# Nanobody variants against a YqcC-like protein

A tryptophan set in a helix, with phenylalanine, valine and leucine side chains for company, was the most distinctive residue of the site considered here. The target was a YqcC-like domain-containing protein from Thiopseudomonas alkaliphila. The binder was a nanobody, a single antibody domain whose framework carries three variable loops, CDR1, CDR2 and CDR3.

Target sequence: MSAEIRAQLASAFEELVIEMQALDWWTLPRPSLAALASEQPFAADTMAFNQWLRWVFVERLQALLDSPESALPTRCSIEPMAEYMHQHELEKVAALLAKLRLIDQLLTQE

Starting nanobody: EVQLVESGGGLVQPGGSLRLSCAASGFTSSNYVMSWVRQAPGKGLEWVATIIDFFDWTYYVDSVKGRFTISRDNAKKSLYLQMNSLRAEDTAVYYCAAIEFLRGRRPRPREYRGQGTLVTVSS

Predicted starting complex, target first:
Amino acid sequence: MSAEIRAQLASAFEELVIEMQALDWWTLPRPSLAALASEQPFAADTMAFNQWLRWVFVERLQALLDSPESALPTRCSIEPMAEYMHQHELEKVAALLAKLRLIDQLLTQE
Amino acid sequence: EVQLVESGGGLVQPGGSLRLSCAASGFTSSNYVMSWVRQAPGKGLEWVATIIDFFDWTYYVDSVKGRFTISRDNAKKSLYLQMNSLRAEDTAVYYCAAIEFLRGRRPRPREYRGQGTLVTVSS
């Protein structure tokens, strides 16, 4: 897998973390182990979408970046769900959505 | 225009297998989530499986876990449902469904469903 894509992903990830910190989403409470074991898409039955971003999406991306031998996914499309779930606060989350869009682009093979 | 075209249905005996395919075209963005839903005779729609564009994570209704496998080929814009160990209660019209997320201040994603393919499981 391209070292350039991984470097860009690491940079975009750091920027995403900054935006989550600005929104006070970085300190959201960690879900229980039972909640994290949800078998529903985006764990929608057990946690809010911003908790899923913090504790499932971000943690999985961090693990990917920490493991250079791991295969990158060939498609990622999380920004549209984030926009939909936060449609009542789009101006507040605009910078976060831009970072998710960049991550989606980096992880999607055309 | 968006088109979802299912194929692969048919008549099969209990314990048999079928593979459904869905060809997708016409989306204005690459940001859509795809699912299989089904409708048994005289019943409402039941969600069956979803695949999301994050490490190809898959989700299934309990009644099909371990028997059905959803998969996706993004290059071919195709969705698949491999159905094994079929039972009479799996008899239904199976639909490919999609939710397309459009950028901007749109409050709702666009929802699409194909015309379906009939699966009949009978002795």

Every structure and effect described here came from a computational model of the interface, and none was measured. Residues were numbered sequentially along each chain, without an antibody numbering scheme. Each variant was made from and compared with the current lead, meaning the best design up to that point.

## Variant 1: D53R

Binder Asp53, in CDR2, became arginine, trading a short acidic side chain for a long basic one. The starting design had no reliable placement on the target, so the partners of the aspartate were unknown.

The variant ranked lower than the start and was dropped. Its placement was also uncertain, leaving no contacts to explain the result.

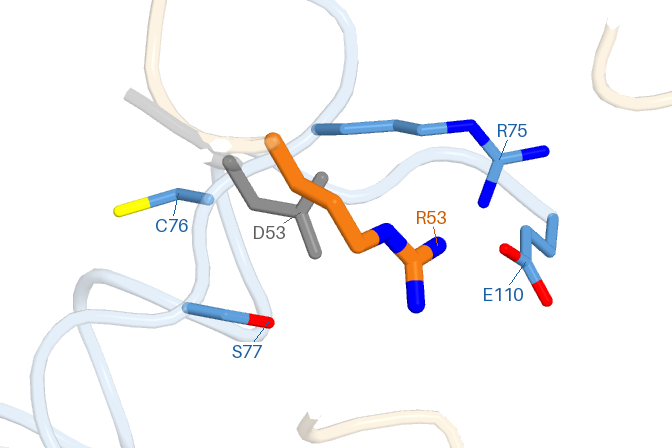
D53R is shown near target Arg75, Cys76 and Ser77, with the old side chain in gray, the new one in orange and target residues in blue. Here and below, any dashes link polar atoms that lie close in one sampled model; some don't hold up in repeat predictions, and the text doesn't count them.

## Variant 2: F54E/F55D

The neighbouring CDR2 residues Phe54 and Phe55, neither with assignable contacts, were changed to glutamate and aspartate.

The modelled interaction got weaker, and the start remained the current lead. No dependable pose emerged. Charged groups are costlier to bury than aromatic rings, which may have mattered, but the two mutations could not be judged separately.

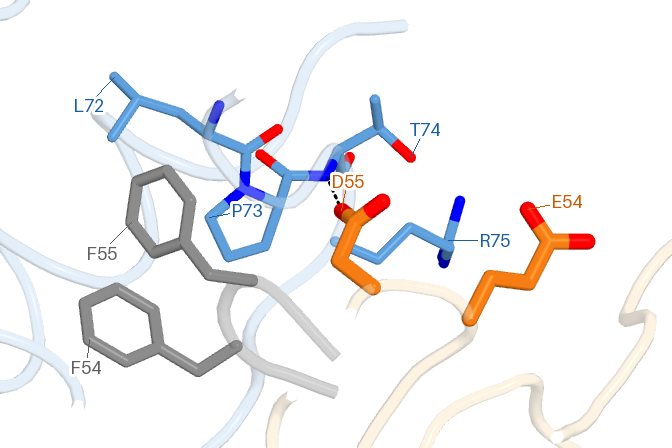
F54E/F55D is shown beside target Leu72, Pro73, Thr74 and Arg75, with the old binder laid onto the new pose.

## Variant 3: D53Y

Tyrosine replaced binder Asp53, whose surroundings were still undefined, removing the charge and adding a large ring.

This variant scored below the start and was set aside. It could not be positioned with confidence either, so the structure offered no reason.

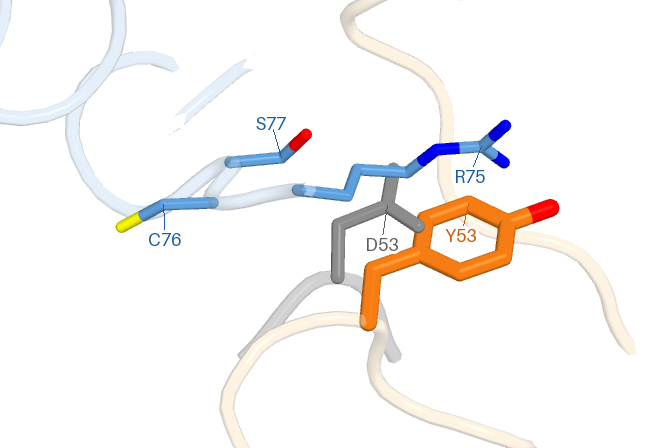
D53Y appears with target Arg75, Cys76 and Ser77.

## Variant 4: F55R

Binder Phe55, with no established partners, was mutated on its own to arginine.

The result ranked lower, and phenylalanine stayed. The pose remained unresolved, so a preference for a nonpolar side chain here was only a tentative inference.

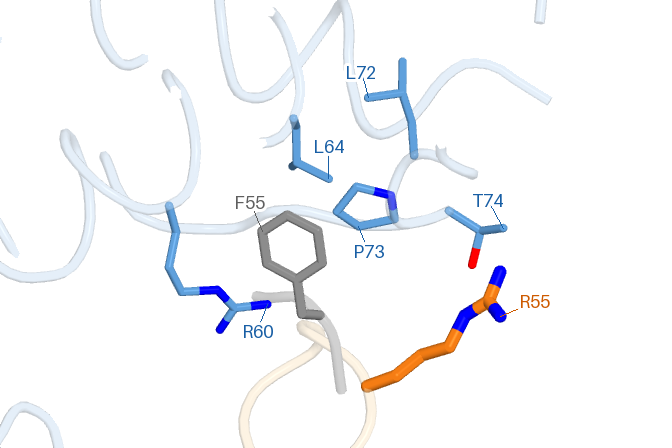
F55R is drawn among target Arg60, Leu64, Leu72, Pro73 and Thr74.

## Variant 5: D53E

Glutamate took the place of binder Asp53, keeping the negative charge while extending the side chain by one carbon. There were no trustworthy contacts to compare against.

The modelled interaction weakened, and the mutation was discarded. Although the complex was again poorly defined, the result suggested that charge alone did not account for the preference for aspartate.

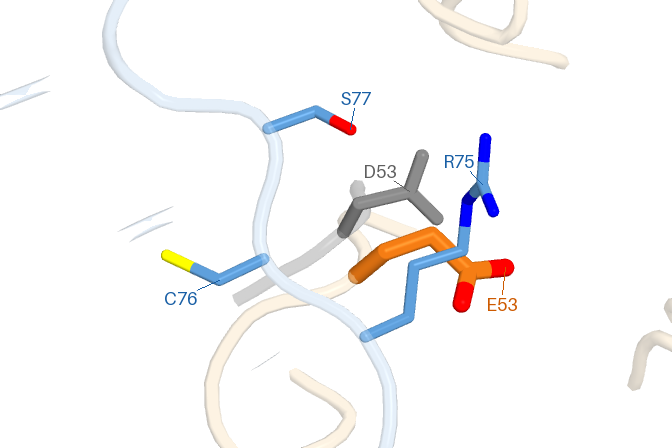
D53E is shown alongside target Arg75, Cys76 and Ser77.

## Variant 6: D53V

Binder Asp53, its partners still unknown, was exchanged for valine, which is similar in size but branched and nonpolar.

Valine scored below aspartate, leaving the start in place. With no credible pose, the cause stayed open, but basic, aromatic, longer acidic and small nonpolar replacements had now all fared worse.

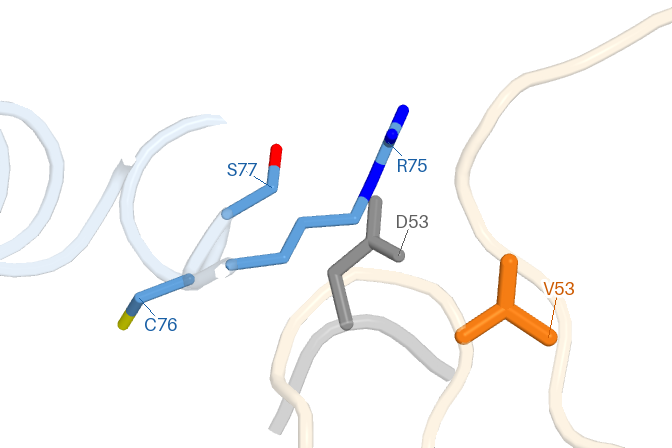
D53V is pictured with target Arg75, Cys76 and Ser77.

## Variant 7: L102N

In CDR3, binder Leu102 became asparagine, a polar residue of comparable size. As elsewhere in the starting design, its contacts could not be assigned.

The variant ranked far higher and became the current lead. The nanobody now had a well-defined pose, yet Asn102 only grazed target Glu83. So slight a contact did not explain so large a gain, and an indirect effect on the conformation of CDR3 was one possibility.

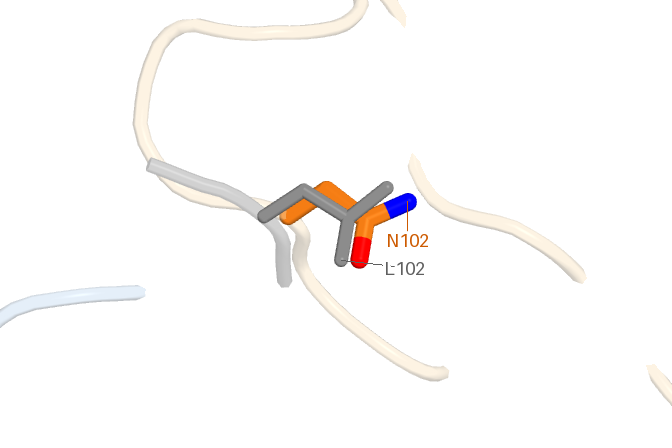
L102N is shown with no target residue close enough to be drawn.

## Variant 8: Y32L/Y59N

Two binder tyrosines changed together, Tyr32 in CDR1 to leucine and Tyr59 in CDR2 to asparagine. Tyr32 had made no consistent contact with the target, whereas Tyr59 had rested against target loop residues Gln40 and Pro41.

The modelled interaction got much weaker, and both tyrosines were retained. The variant no longer had a reliable pose. Losing the ring against Pro41 was a plausible cause, but Tyr32 might also have supported the nanobody's own loops, and the pair could not separate these effects.

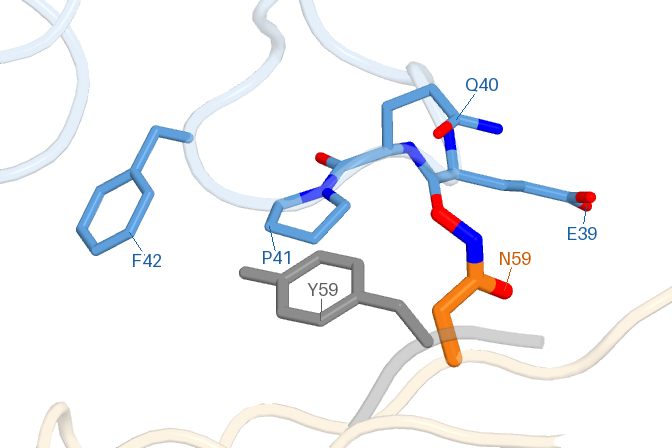
Y59N is shown beside target Glu39, Gln40, Pro41 and Phe42.

## Variant 9: N31R

Arginine replaced binder Asn31 in CDR1. The asparagine had formed a hydrogen bond with target Ser77 and lain against target Pro80.

This variant scored above the current lead, and N31R was carried forward with L102N. Arg31 kept the Pro80 contact and, in place of the hydrogen bond, formed salt bridges with target Glu79 and Glu83. These glutamates lay about one helical turn apart, an arrangement that probably suited a long side chain with a broad, positively charged tip. Elsewhere, binder Phe54 gained contact with target Leu61, while the backbone of binder Pro107 lost a hydrogen bond to target Gln87.

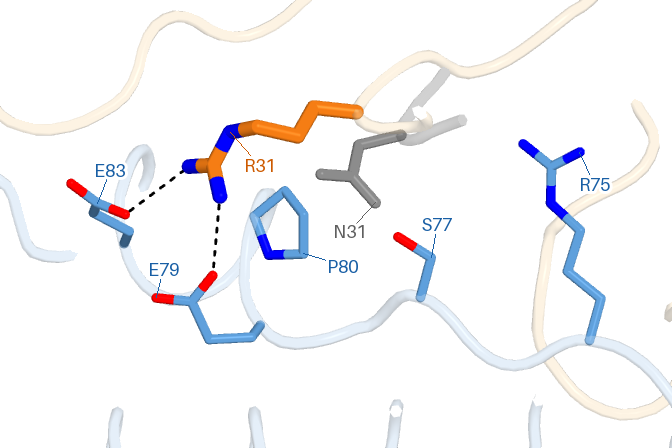
N31R appears with target Arg75, Ser77, Glu79, Pro80 and Glu83.

## Variant 10: R108T

Binder Arg108, a CDR3 residue without a persistent target partner, was shortened to the uncharged threonine.

The variant ranked about level with the current lead and was not adopted. Thr108 likewise found no steady partner, although binder Tyr59 picked up a contact with target Glu39. The side chain at position 108 seemed to contribute little to the interface.

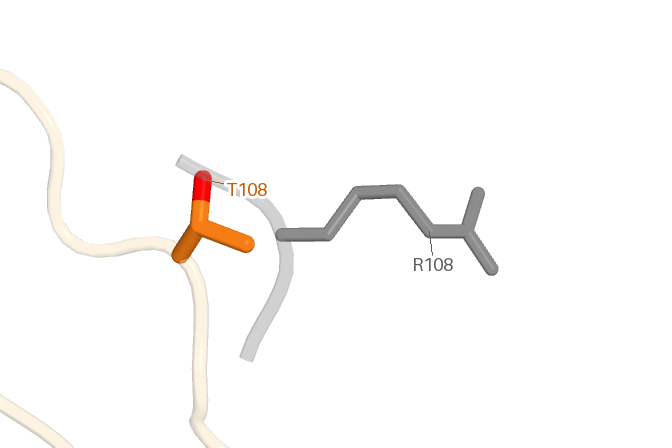
R108T is shown without target residues, as none lay near enough to draw.

## Variant 11: Y59D

Binder Tyr59, which had leaned on target Gln40 and Pro41, was changed to aspartate with Tyr32 left intact.

The design scored far below the current lead and was rejected. Its position on the target became uncertain, so no new contacts could be read. Aromatic rings often stack well against proline, and a small polar residue would lack that surface. This reading also fitted Y32L/Y59N, though it did not show that Y32L had been harmless.

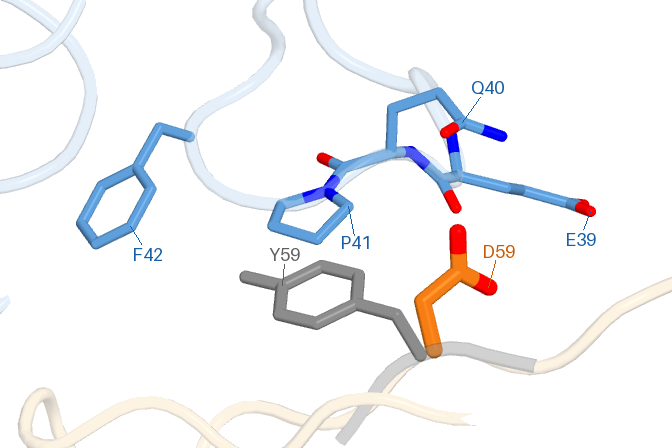
Y59D is shown near target Glu39, Gln40, Pro41 and Phe42, with the variant laid onto the earlier design's pose.

## Variant 12: T50W

Binder Thr50 in CDR2, another residue touching target Pro41, became tryptophan.

A much weaker modelled interaction followed, and threonine was kept. The nanobody again lacked a dependable placement. Since binder Tyr59 also lay against Pro41, there may have been too little room for a bulky indole ring.

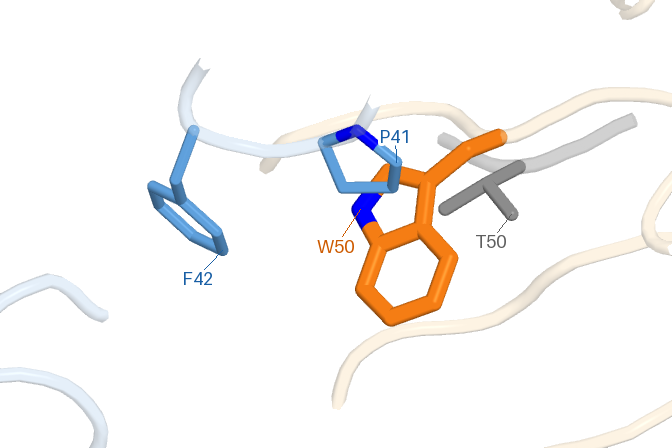
T50W is drawn next to target Pro41 and Phe42.

## Variant 13: N102L/R106K

In CDR3, binder Asn102 returned to leucine and Arg106 became lysine. Asn102 had only brushed target Glu83, while Arg106 had lain against target Gln87.

The pair ranked higher and became the current lead, with Arg31 retained. Leu102 had just the same marginal contact with Glu83. The backbone of Lys106 formed a hydrogen bond to target Gln87, and that of binder Pro107 gained one to target Tyr84, suggesting that the loop was better seated.

Neither mutation could be credited alone. Asparagine had been far better than leucine in the starting background, so either its advantage depended on the surrounding sequence or R106K outweighed its loss.

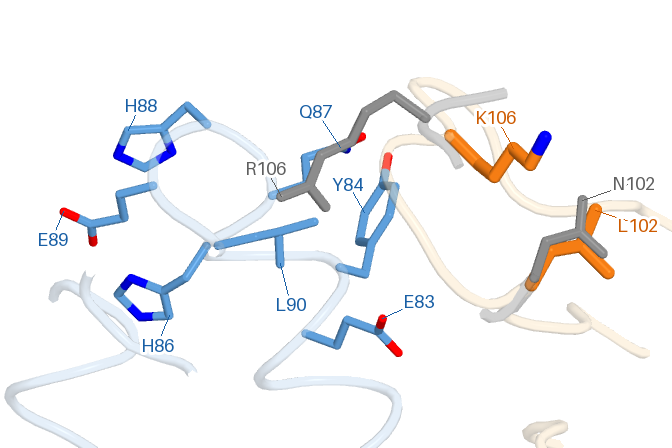
N102L/R106K is shown with target residues including Glu83, Tyr84, Gln87 and His88.

## Variant 14: R31H

Histidine replaced binder Arg31, which had formed salt bridges with target Glu79 and Glu83 and touched Pro80.

The variant ranked far lower, so arginine stayed. His31 preserved the Pro80 contact but made no salt bridge, and the backbone hydrogen bond from binder Lys106 to target Gln87 disappeared. Histidine is shorter and mostly neutral at physiological pH. Like the original asparagine, it probably lacked the reach and charge to engage the glutamates.

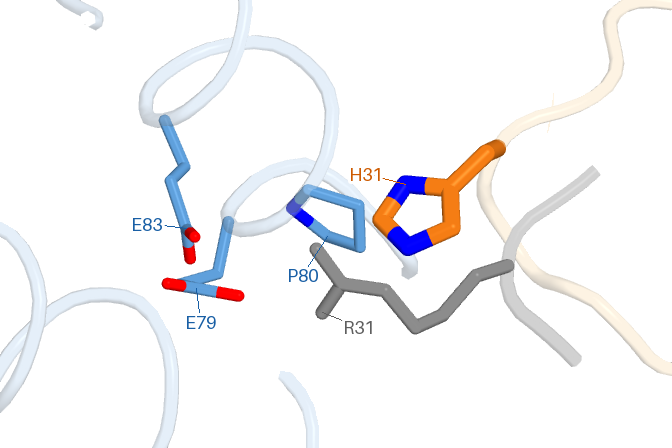
R31H is pictured with target Glu79, Pro80 and Glu83.

## Variant 15: F54I

Binder Phe54 was mutated to isoleucine, also hydrophobic but smaller and branched. The phenyl ring had nestled among target Trp52, Phe57, Arg60, Leu61, Cys76 and Ile78.

The modelled interaction became much weaker, and the current lead stood. Ile54 still touched target Trp52, Phe57 and Ile78 and added Phe42, but no longer reached Arg60, Leu61 or Cys76. Binder Phe55, Trp57 and Asn74 gained contacts with target Phe57, Trp52 and Arg75, respectively. Meanwhile, binder Arg31 lost its salt bridge to target Glu79, and binder Asp53 lost touch with target Cys76. The nanobody appeared to have shifted around a side chain that filled the pocket less well.

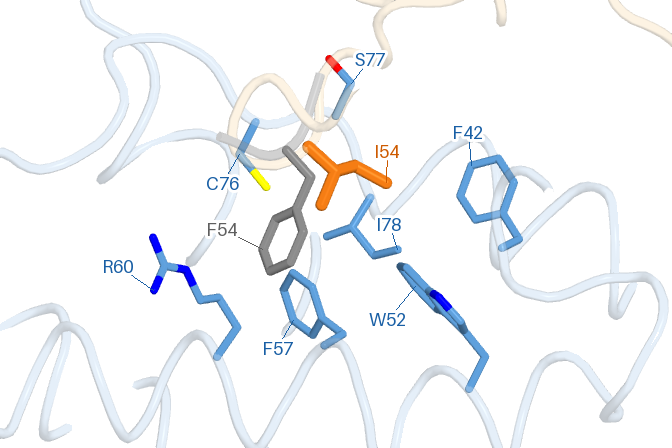
F54I is shown among target Phe42, Trp52, Phe57, Arg60, Cys76, Ser77 and Ile78.

## Variant 16: D53F

Phenylalanine replaced binder Asp53. In the current lead, the aspartate had lain along target Arg75, Cys76 and Ser77, with a salt bridge to Arg75 and a hydrogen bond between its backbone and that of Ser77.

This variant scored far below the current lead and was dropped. It could not be placed reliably. The position probably called for both a negative charge and a short side chain: arginine, tyrosine, valine and phenylalanine lacked that charge, while glutamate carried it farther out.

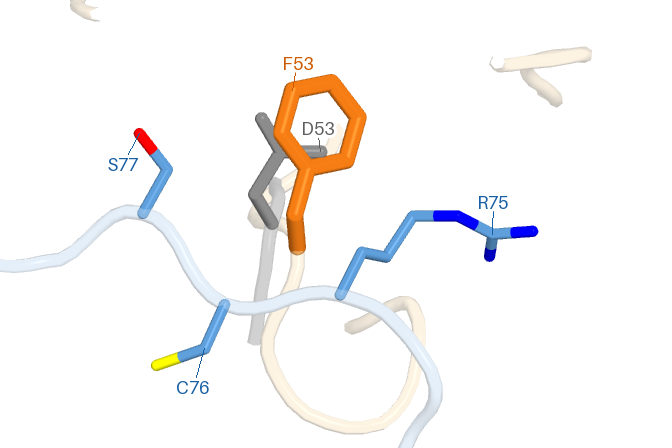
D53F appears beside target Arg75, Cys76 and Ser77.

## The best design: N31R/R106K

Variant 13 was the best overall, ranking far higher than the start with a confidently predicted interface. Because position 102 had returned to leucine, it differed from the start only by N31R/R106K.

Final nanobody: EVQLVESGGGLVQPGGSLRLSCAASGFTSSRYVMSWVRQAPGKGLEWVATIIDFFDWTYYVDSVKGRFTISRDNAKKSLYLQMNSLRAEDTAVYYCAAIEFLRGRKPRPREYRGQGTLVTVSS

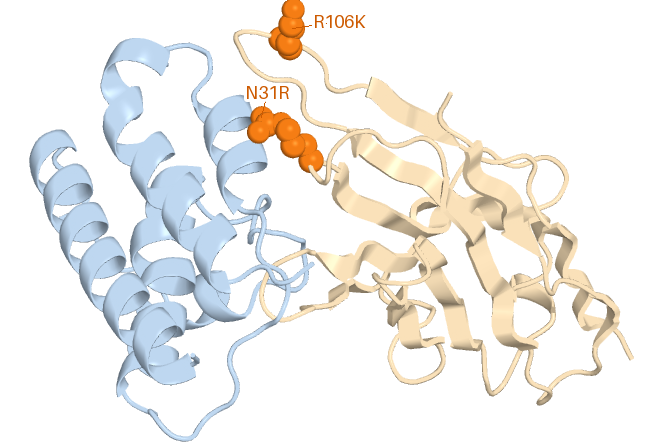
The whole final complex is shown with the target in pale blue, the binder in pale orange and the side chains that differ from the start as orange spheres.

## What this target wanted from a binder

The predictions favored an interface built around CDR2. Binder Phe54 supplied an aromatic ring for the largely hydrophobic pocket at target Trp52, and Asp53 a short acid for target Arg75. A compact Thr50 and an aromatic Tyr59 suited the target loop at Pro41. Binder Phe55, lying against target Arg60, Leu64 and Pro73, was preferred over arginine, though that comparison was made without a reliable pose.

Outside CDR2, the predictions favored a long, positive side chain at binder position 31, facing target Glu79 and Glu83. CDR3 engaged target Glu83, Tyr84 and Gln87 largely through hydrogen bonds involving backbone atoms. Lys106 belonged to the best combination but was never tested alone, position 102 had no consistent preference, and position 108 tolerated threonine.

For predicted binding, the changes to avoid were replacing Asp53, even with glutamate, giving up the rings at positions 54 and 59, putting a bulky residue at position 50, and using a shorter, neutral side chain at position 31.